The binder covers a mostly helical surface of its target, an acetyltransferase domain protein from Eubacteriales. A tryptophan, an isoleucine and a phenylalanine lie there among polar and acidic residues, and the 87-residue minibinder meets them with several strands, a helix and nearby loops.

Target sequence: MSNIIIREYKTQDWPRIEEIHDCARKIELQFAGLEDAFIPFAQAAIDEGLFDYTVVVGQLNDSVVGFVAYSEDEIAWIYVDPSVMRQGIGKSLVKHAIENTTCRPLMLEVLVGNEPALRLYEAMGFETLEILSGSMPGNESFKVSVHSMQLKTA

Starting binder sequence: MDVKTIARAELDDRTALELRRIDGRYYLVLLFDDEVQAQREMPDRRAAEAKLRRQGVGAYLNGNARRPTVVYLDGGEPDEENLLALR

Here is the predicted structure of the unmutated complex.
């Protein structure tokens, strides 16, 4: 049983969430066959506007092991340290975002090929609205397809 | 190399985003503890200012930054279209 604590991001978390993003994003891209499209955390934060969102971290035994960035209608970032997967951290972060937002539908995107994330979001009540194709933000030479998923009700 | 820092927005207590002109091109530069972490070239000054302002306002509205203010430094003056924090 995981003892997961969710709290607001603090600036001292920057190096740790950078490490988490860079490890987890590489794995996410591998699922989609997009390994060469990797962008380091600080560049992605510029490109995607990390601080445009509410940022919270998940702690396991006093260690930061994941984070989520969300707005009232979007979950834009979510990453979990790969070394602690299958301990409910991703679910806890998604649950936090669901419980702390009021706009519905609540939206997110999952790379086509990222089956573990797709299954997590489906178990949380999200459903694929459509599959969208386009250029990867911040790395536009790469084409991507995503599940555009929505949660209509809490 | 001709580097000018034009403007800066706070993202949180230790993180900032700066608009810089480097050899005639415009960049957004992310800093942590005033050390450069990344930079990304922007198409032009207007696009760079718009993104800088949007992220500064976003960081303020989400409680990460204390002020939504873009501060202009030596080598730059505010574009009137981009003076969001001056109301």
């Amino acid at each position: 049983m995981s003892n997961i604590i969710i709290r607001e991001y603090k600036t001292q978390d920057w190096p740790r969430i950078e490490e988490i993003h860079d490890c987890a994003r590489k794995i996410e891209l591998q699922f989609a066959g997009l390994e060469d499209a990797f962008i380091p955390f600080a560049q992605a934060a510029i490109d995607e506007g990390l601080f445009d969102y509410t940022v919270v971290v998940g702690q396991l035994n006093d260690s930061v092991v994941g984070f989520v960035a969300y707005s009232e209608d979007e979950i834009a970032w979510i990453y979990v340290d790969p070394s602690v997967m299958r301990q409910g951290i991703g679910k806890s972060l998604v649950k936090h975002a669901i419980e702390n937002t009021t706009c519905r539908p609540l939206m997110l995107e999952v790379l086509v090929g990222n089956e573990p994330a797709l299954r997590l979001y489906e178990a949380m009540g999200f459903e694929t609205l459509e599959i969208l194709s386009g250029s990867m933000p911040g790395n536009e030479s790469f084409k991507v397809s995503v599940h555009s998923m929505q949660l209509k009700t809490a | 190399m001709d580097v000018k820092t034009i403007a800066r927005a706070e993202l949180d207590d230790r993180t900032a985003l700066e608009l810089r002109r480097i050899d005639g091109r415009y960049y957004l530069v992310l800093l942590f503890d005033d050390e450069v972490q990344a930079q990304r070239e922007m198409p032009d000054r207007r696009a760079a200012e718009a993104k800088l302002r949007r992220q500064g306002v976003g960081a303020y509205l989400n409680g990460n930054a204390r002020r939504p203010t873009v501060v202009y430094l030596d080598g730059g003056e505010p574009d009137e279209e981009n003076l969001l924090a001056l109301r």

Each candidate is made from the best design so far, called the incumbent, and compared with it. All structures, and all gains, losses and ties in binding, are computed estimates rather than measurements.

Q: Does L30G turn the starting design into a better or a worse binder?

A: A far worse one, by prediction. On the binder's third strand, L30 rests against target W14 and I46. Glycine removes that side chain entirely, probably leaving a hollow between two hydrophobic partners, and the candidate cannot be placed reliably on the target. The starting design remains the incumbent.

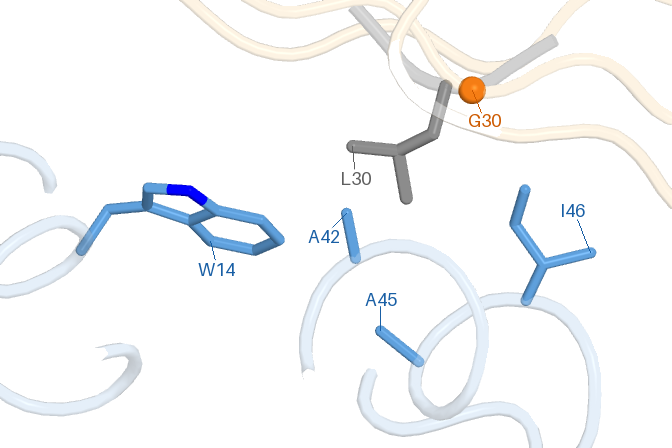
Binder substitution L30G near target W14, A42, A45 and I46, with the old residue in gray, the new one in orange and the target's residues in blue. Each close-up shows one of several predicted models, with close polar atoms joined by dashes; the text goes by what most predictions agree on, which may be fewer bonds.

Q: Could L30A+K51H boost the binder's affinity for the target?

A: No, predicted binding falls sharply. Alanine keeps only a stub of the leucine that reaches target W14 and I46. Binder K51, on the first helix, lies against target I46 and D47 and hydrogen bonds to the D47 backbone; histidine is shorter and mostly uncharged. No dependable complex emerges, and either substitution could be responsible.

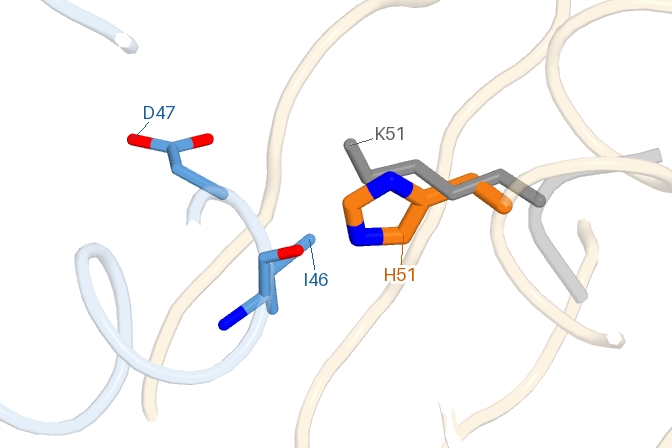
K51H near target I46 and D47, with the candidate laid onto the earlier design's pose.

Q: What is your verdict on F32D: a help, a hindrance, or neither?

A: A severe hindrance to modelled binding. Binder F32, on the third strand, contacts the ring of target W14. Aspartate replaces a broad aromatic surface with a small charged group that prefers water, which may be why the binder no longer finds a well-defined position.

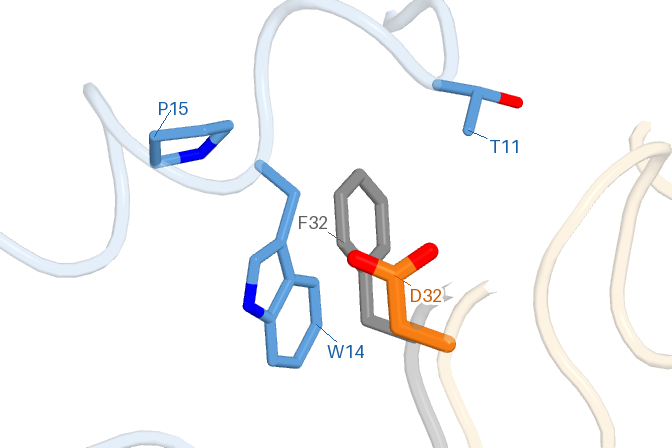
F32D with target T11, W14 and P15.

Q: Where does A38S stand relative to the incumbent in binding the target?

A: Far behind it, as computed. Binder A38, on the fourth strand, tucks its methyl group against target A42 and Q43. Serine adds only a hydroxyl, yet the bound arrangement becomes uncertain. One plausible reason is the cost of burying a polar group without a hydrogen-bond partner.

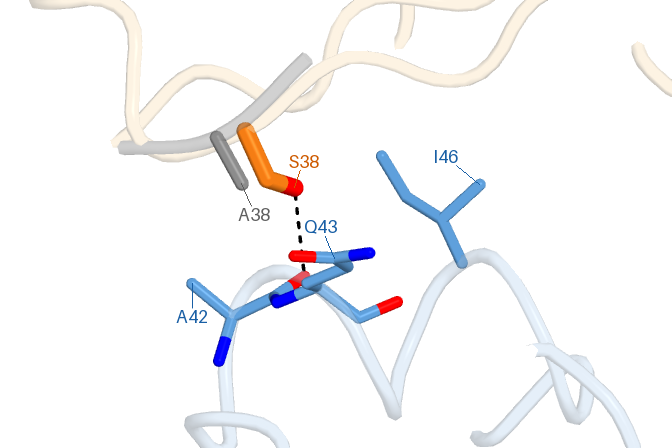
A38S with target A42, Q43 and I46.

Q: True or false: K51N+A59M would outperform the incumbent.

A: False, it is expected to underperform badly. Both positions are on the binder's first helix, where K51 reaches target I46 and D47, and A59 makes a backbone-to-backbone hydrogen bond with target F51. Asparagine gives up lysine's length and charge, while methionine may crowd a close approach between the chains. No trustworthy complex results, and the two effects cannot be separated.

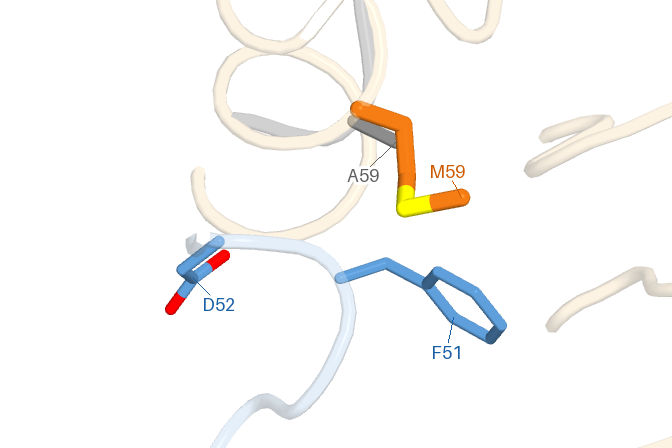
A59M near target F51 and D52, with the candidate superimposed on the earlier design's pose.

Q: If L30V were built, would it beat the incumbent at binding the target?

A: Probably not; it is predicted to fall far short. Valine keeps binder position 30 hydrophobic, but it is shorter than leucine and branches closer to the backbone. As with glycine, no convincing fit is found. This suggests that spanning target W14 and I46 takes leucine's reach and shape as well as its nonpolar character.

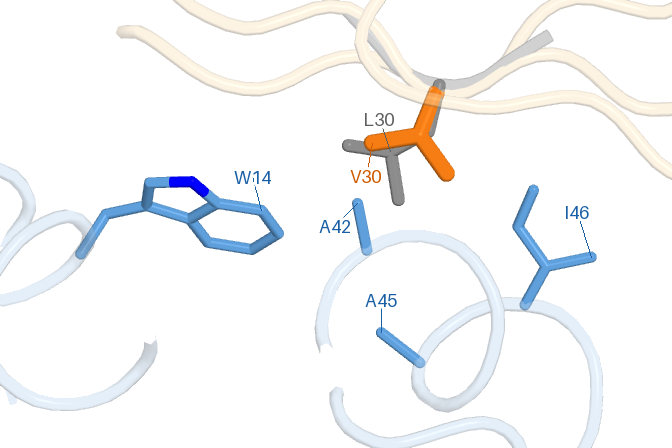
L30V with target W14, A42, A45 and I46.

Q: Would you judge that A38V makes a better or a worse binder?

A: A much worse binder, according to the model. Valine is nonpolar like the binder's alanine, but adds two methyl groups where the strand meets target A42 and Q43. Crowding is a reasonable guess, although the candidate's placement is too uncertain to show it.

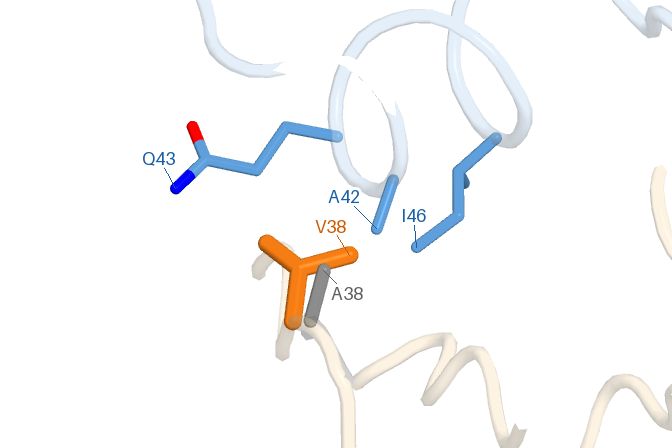
A38V near target A42, Q43 and I46, with the candidate laid onto the earlier design's pose.

Q: Could A48Q+N64R strengthen binding to the target?

A: No, it is expected to weaken binding greatly. Binder A48, on the first helix, has no consistent contact with the target, whereas loop residue N64 leans on target F51. A long, charged arginine may sit poorly beside that ring. There is no reliable complex to inspect, however, and a contribution from A48Q cannot be excluded.

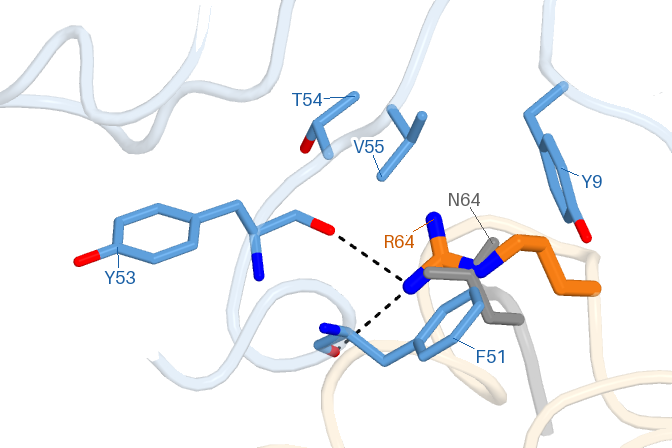
N64R with target Y9, F51, Y53, T54 and V55.

Q: Is L11W+A59Y a help, a hindrance, or neither for binding?

A: A predicted hindrance, though a milder one than those before it. On the binder's first strand, W11 touches target F51 just as L11 does. On the helix, Y59 lies against target Y9 and F51, but the backbone hydrogen bond that A59 makes with F51 disappears.

Elsewhere, binder D12 gains a hydrogen bond to target T11, and binder L30 reaches target A42. Binder K51 loses its bond to the target D47 backbone, and binder N64 loses touch with target F51. The two large rings may displace more than they add, but neither is tested alone. The starting design is still the incumbent.

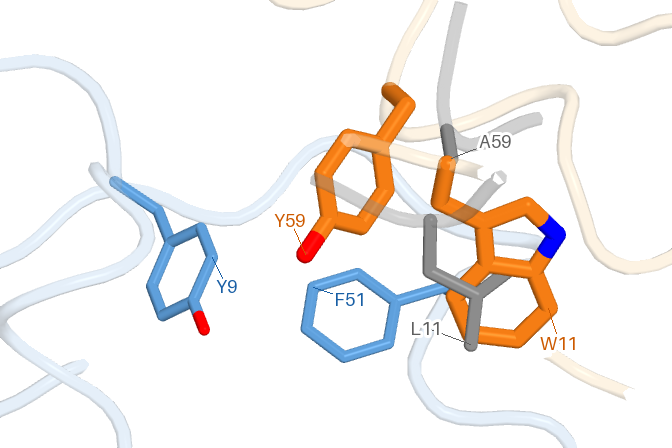
L11W+A59Y near target Y9 and F51, with the old binder laid onto the new pose.

Q: Where would you place A38S+N62E relative to the incumbent?

A: A long way behind in predicted binding. Binder N62, on the first helix, sits against target Y53 and T54 and hydrogen bonds to T54 and the D52 backbone. Glutamate lacks the amide's donor group and brings negative charge near target D52. The candidate has no clear binding mode, but A38S alone has that effect too, so the cost of N62E is unknown.

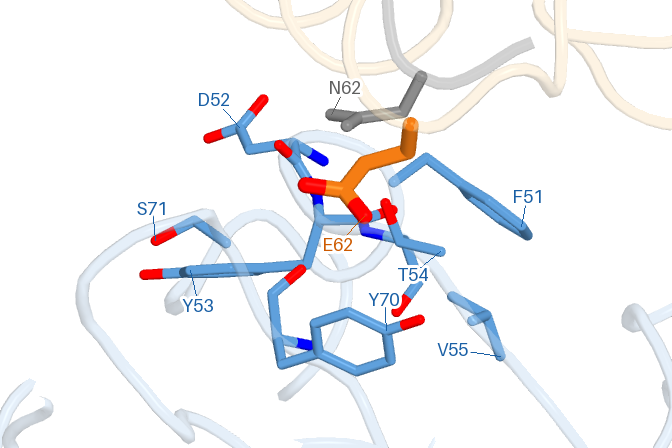
N62E near target F51, D52, Y53 and T54, with the candidate overlaid on the earlier design's pose.

Q: True or false: R40E would bind the target better than the incumbent does.

A: False, its computed binding is far weaker. From the binder's fourth strand, R40 stretches along target Q43, I46 and D47, forms a salt bridge with D47, and hydrogen bonds to Q43 and the G138 backbone. Reversing the charge probably turns attraction to D47 into repulsion, and the model cannot settle on a complex.

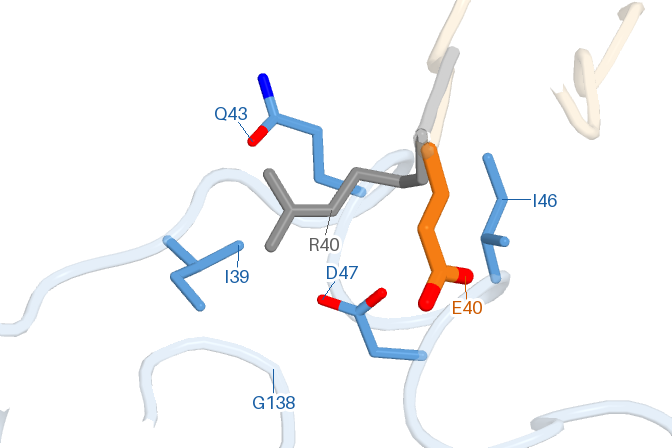
R40E near target I39, Q43, I46, D47 and G138, with the candidate laid onto the earlier design's pose.

Q: Assuming A38L were built, would it beat the incumbent?

A: Probably not; it is expected to fall well short. Leucine puts still more bulk where the binder's alanine meets target A42 and Q43, and again no credible placement appears. Serine, valine and leucine differ in polarity and shape, but all are larger than alanine, so lack of room is the simplest shared explanation.

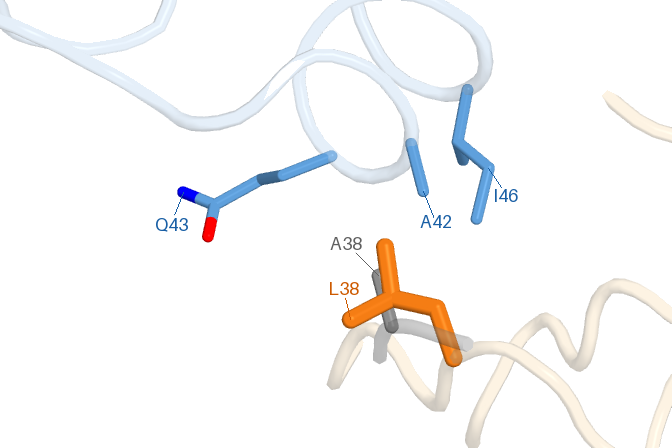
A38L with target A42, Q43 and I46.

Q: Does T15I turn the incumbent into a better or a worse binder?

A: A better binder, by prediction. On the binder's second strand, T15 only grazes target W14 and F51, while I15 settles against both. Isoleucine keeps the branching that suits a strand and trades the hydroxyl for a longer nonpolar arm, which plausibly fills the space beside those rings.

Binder D12 also gains a hydrogen bond to target T11, and binder N62 gains one to the target F51 backbone, although binder R40 and K51 no longer pack against target D47. T15I is carried forward in the new incumbent.

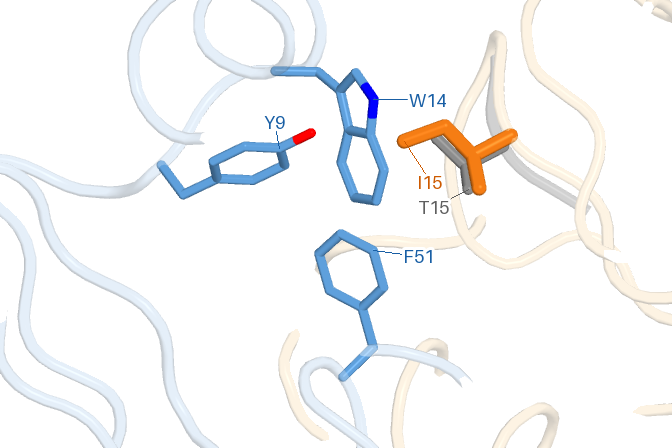
T15I with target Y9, W14 and F51.

Q: Could R67K+D79H raise the binder's affinity for the target?

A: Yes, modelled binding improves. Binder position 67 is in a loop and position 79 is on the sixth strand, and neither holds a lasting contact with the target before or after. R67K preserves a positive charge, and D79H removes a negative one. The only interface change is a lost hydrogen bond from binder N62 to the target Y53 backbone, so the contacts do not explain the gain. Both substitutions join T15I in the incumbent, with neither credited separately.

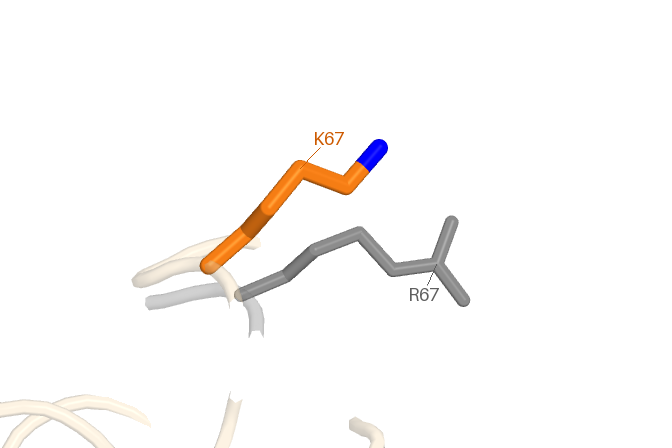
R67K, with no target residue near enough to be drawn.

Q: How would you call N64P: a help, a hindrance, or neither?

A: A help to predicted binding. In the binder's loop, N64 contacts target F51, whereas P64 rests against both Y9 and F51. Proline offers a compact nonpolar ring that suits aromatic faces, and it may also steady the loop. Binder A59 now presses against target F51, and binder R40 regains its packing with target D47. The incumbent takes on N64P.

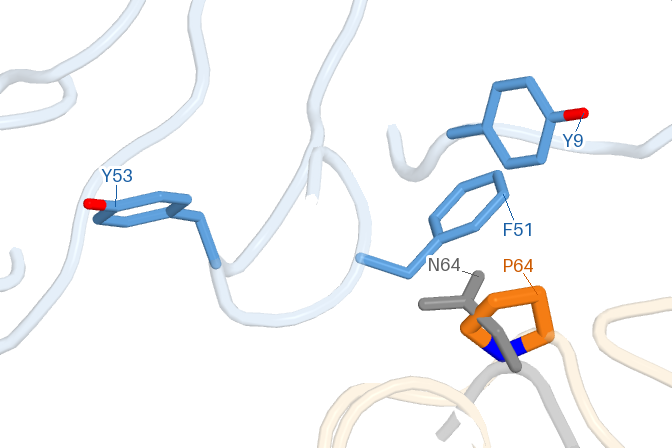
N64P with target Y9, F51 and Y53.

Q: Where does R14T stand against the incumbent in binding the target?

A: About level with it, as computed. Binder R14, in a loop, lies against target T11; threonine instead hydrogen bonds to T11 through both backbone and side chain. Binder Q37 gains hydrogen bonds to target W14 and E18 and contact with target A42, but binder I15 loses its contact with target F51. The polar gains may simply offset the lost packing. R14T is not carried forward.

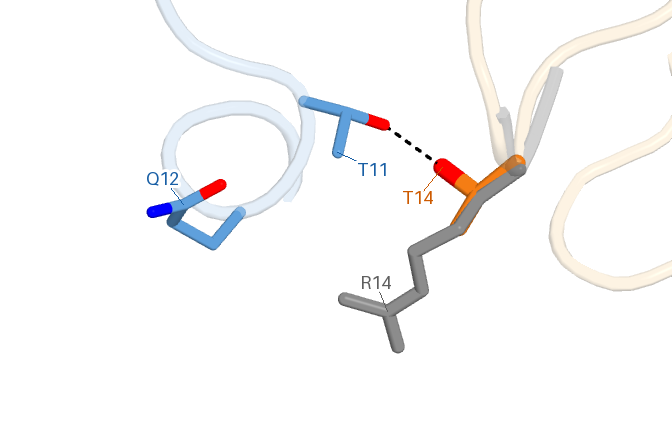
R14T with target T11 and Q12.

The best design overall is T15I+N64P+R67K+D79H. It is predicted to bind far better than the starting design, and its interface is modelled with confidence.

Final binder sequence: MDVKTIARAELDDRIALELRRIDGRYYLVLLFDDEVQAQREMPDRRAAEAKLRRQGVGAYLNGPARKPTVVYLDGGEPHEENLLALR

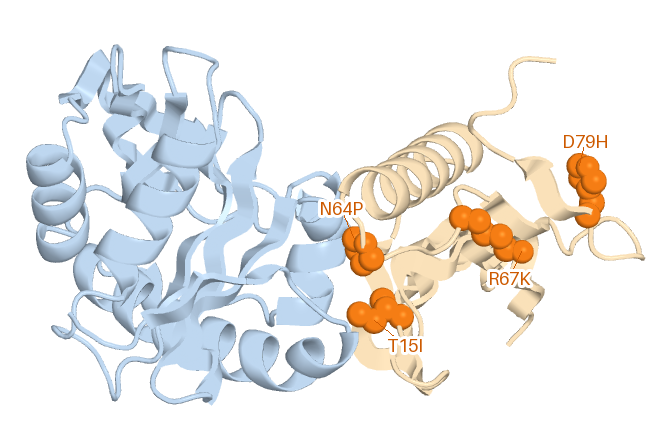
The whole final complex, with the target in pale blue, the binder in pale orange and the side chains that differ from the start as orange spheres.

The predictions favor a binder that covers target W14, I46, F51 and Y9 with closely fitted nonpolar side chains. On the binder, that means leucine at 30, phenylalanine at 32, isoleucine at 15 and proline at 64, with a small alanine at 38 against the target's helix.

Around this core, they favor keeping binder R40, whose positive charge pairs with target D47. The final model also has hydrogen bonds from binder D12, K51, Q55 and N62, and a salt bridge from binder R54 to target D52, though no candidate isolates their value. Binder position 14 accepts arginine or threonine, and K67 and H79 are favored as a pair for reasons the contacts leave open.

On the binder, the predictions argue against shortening position 30, enlarging position 38, placing an acid at 32 or 40, or putting large aromatic rings at 11 and 59 together. They favor preserving the snug contacts and adding modest nonpolar surface where a polar side chain lies beside the target's aromatic rings.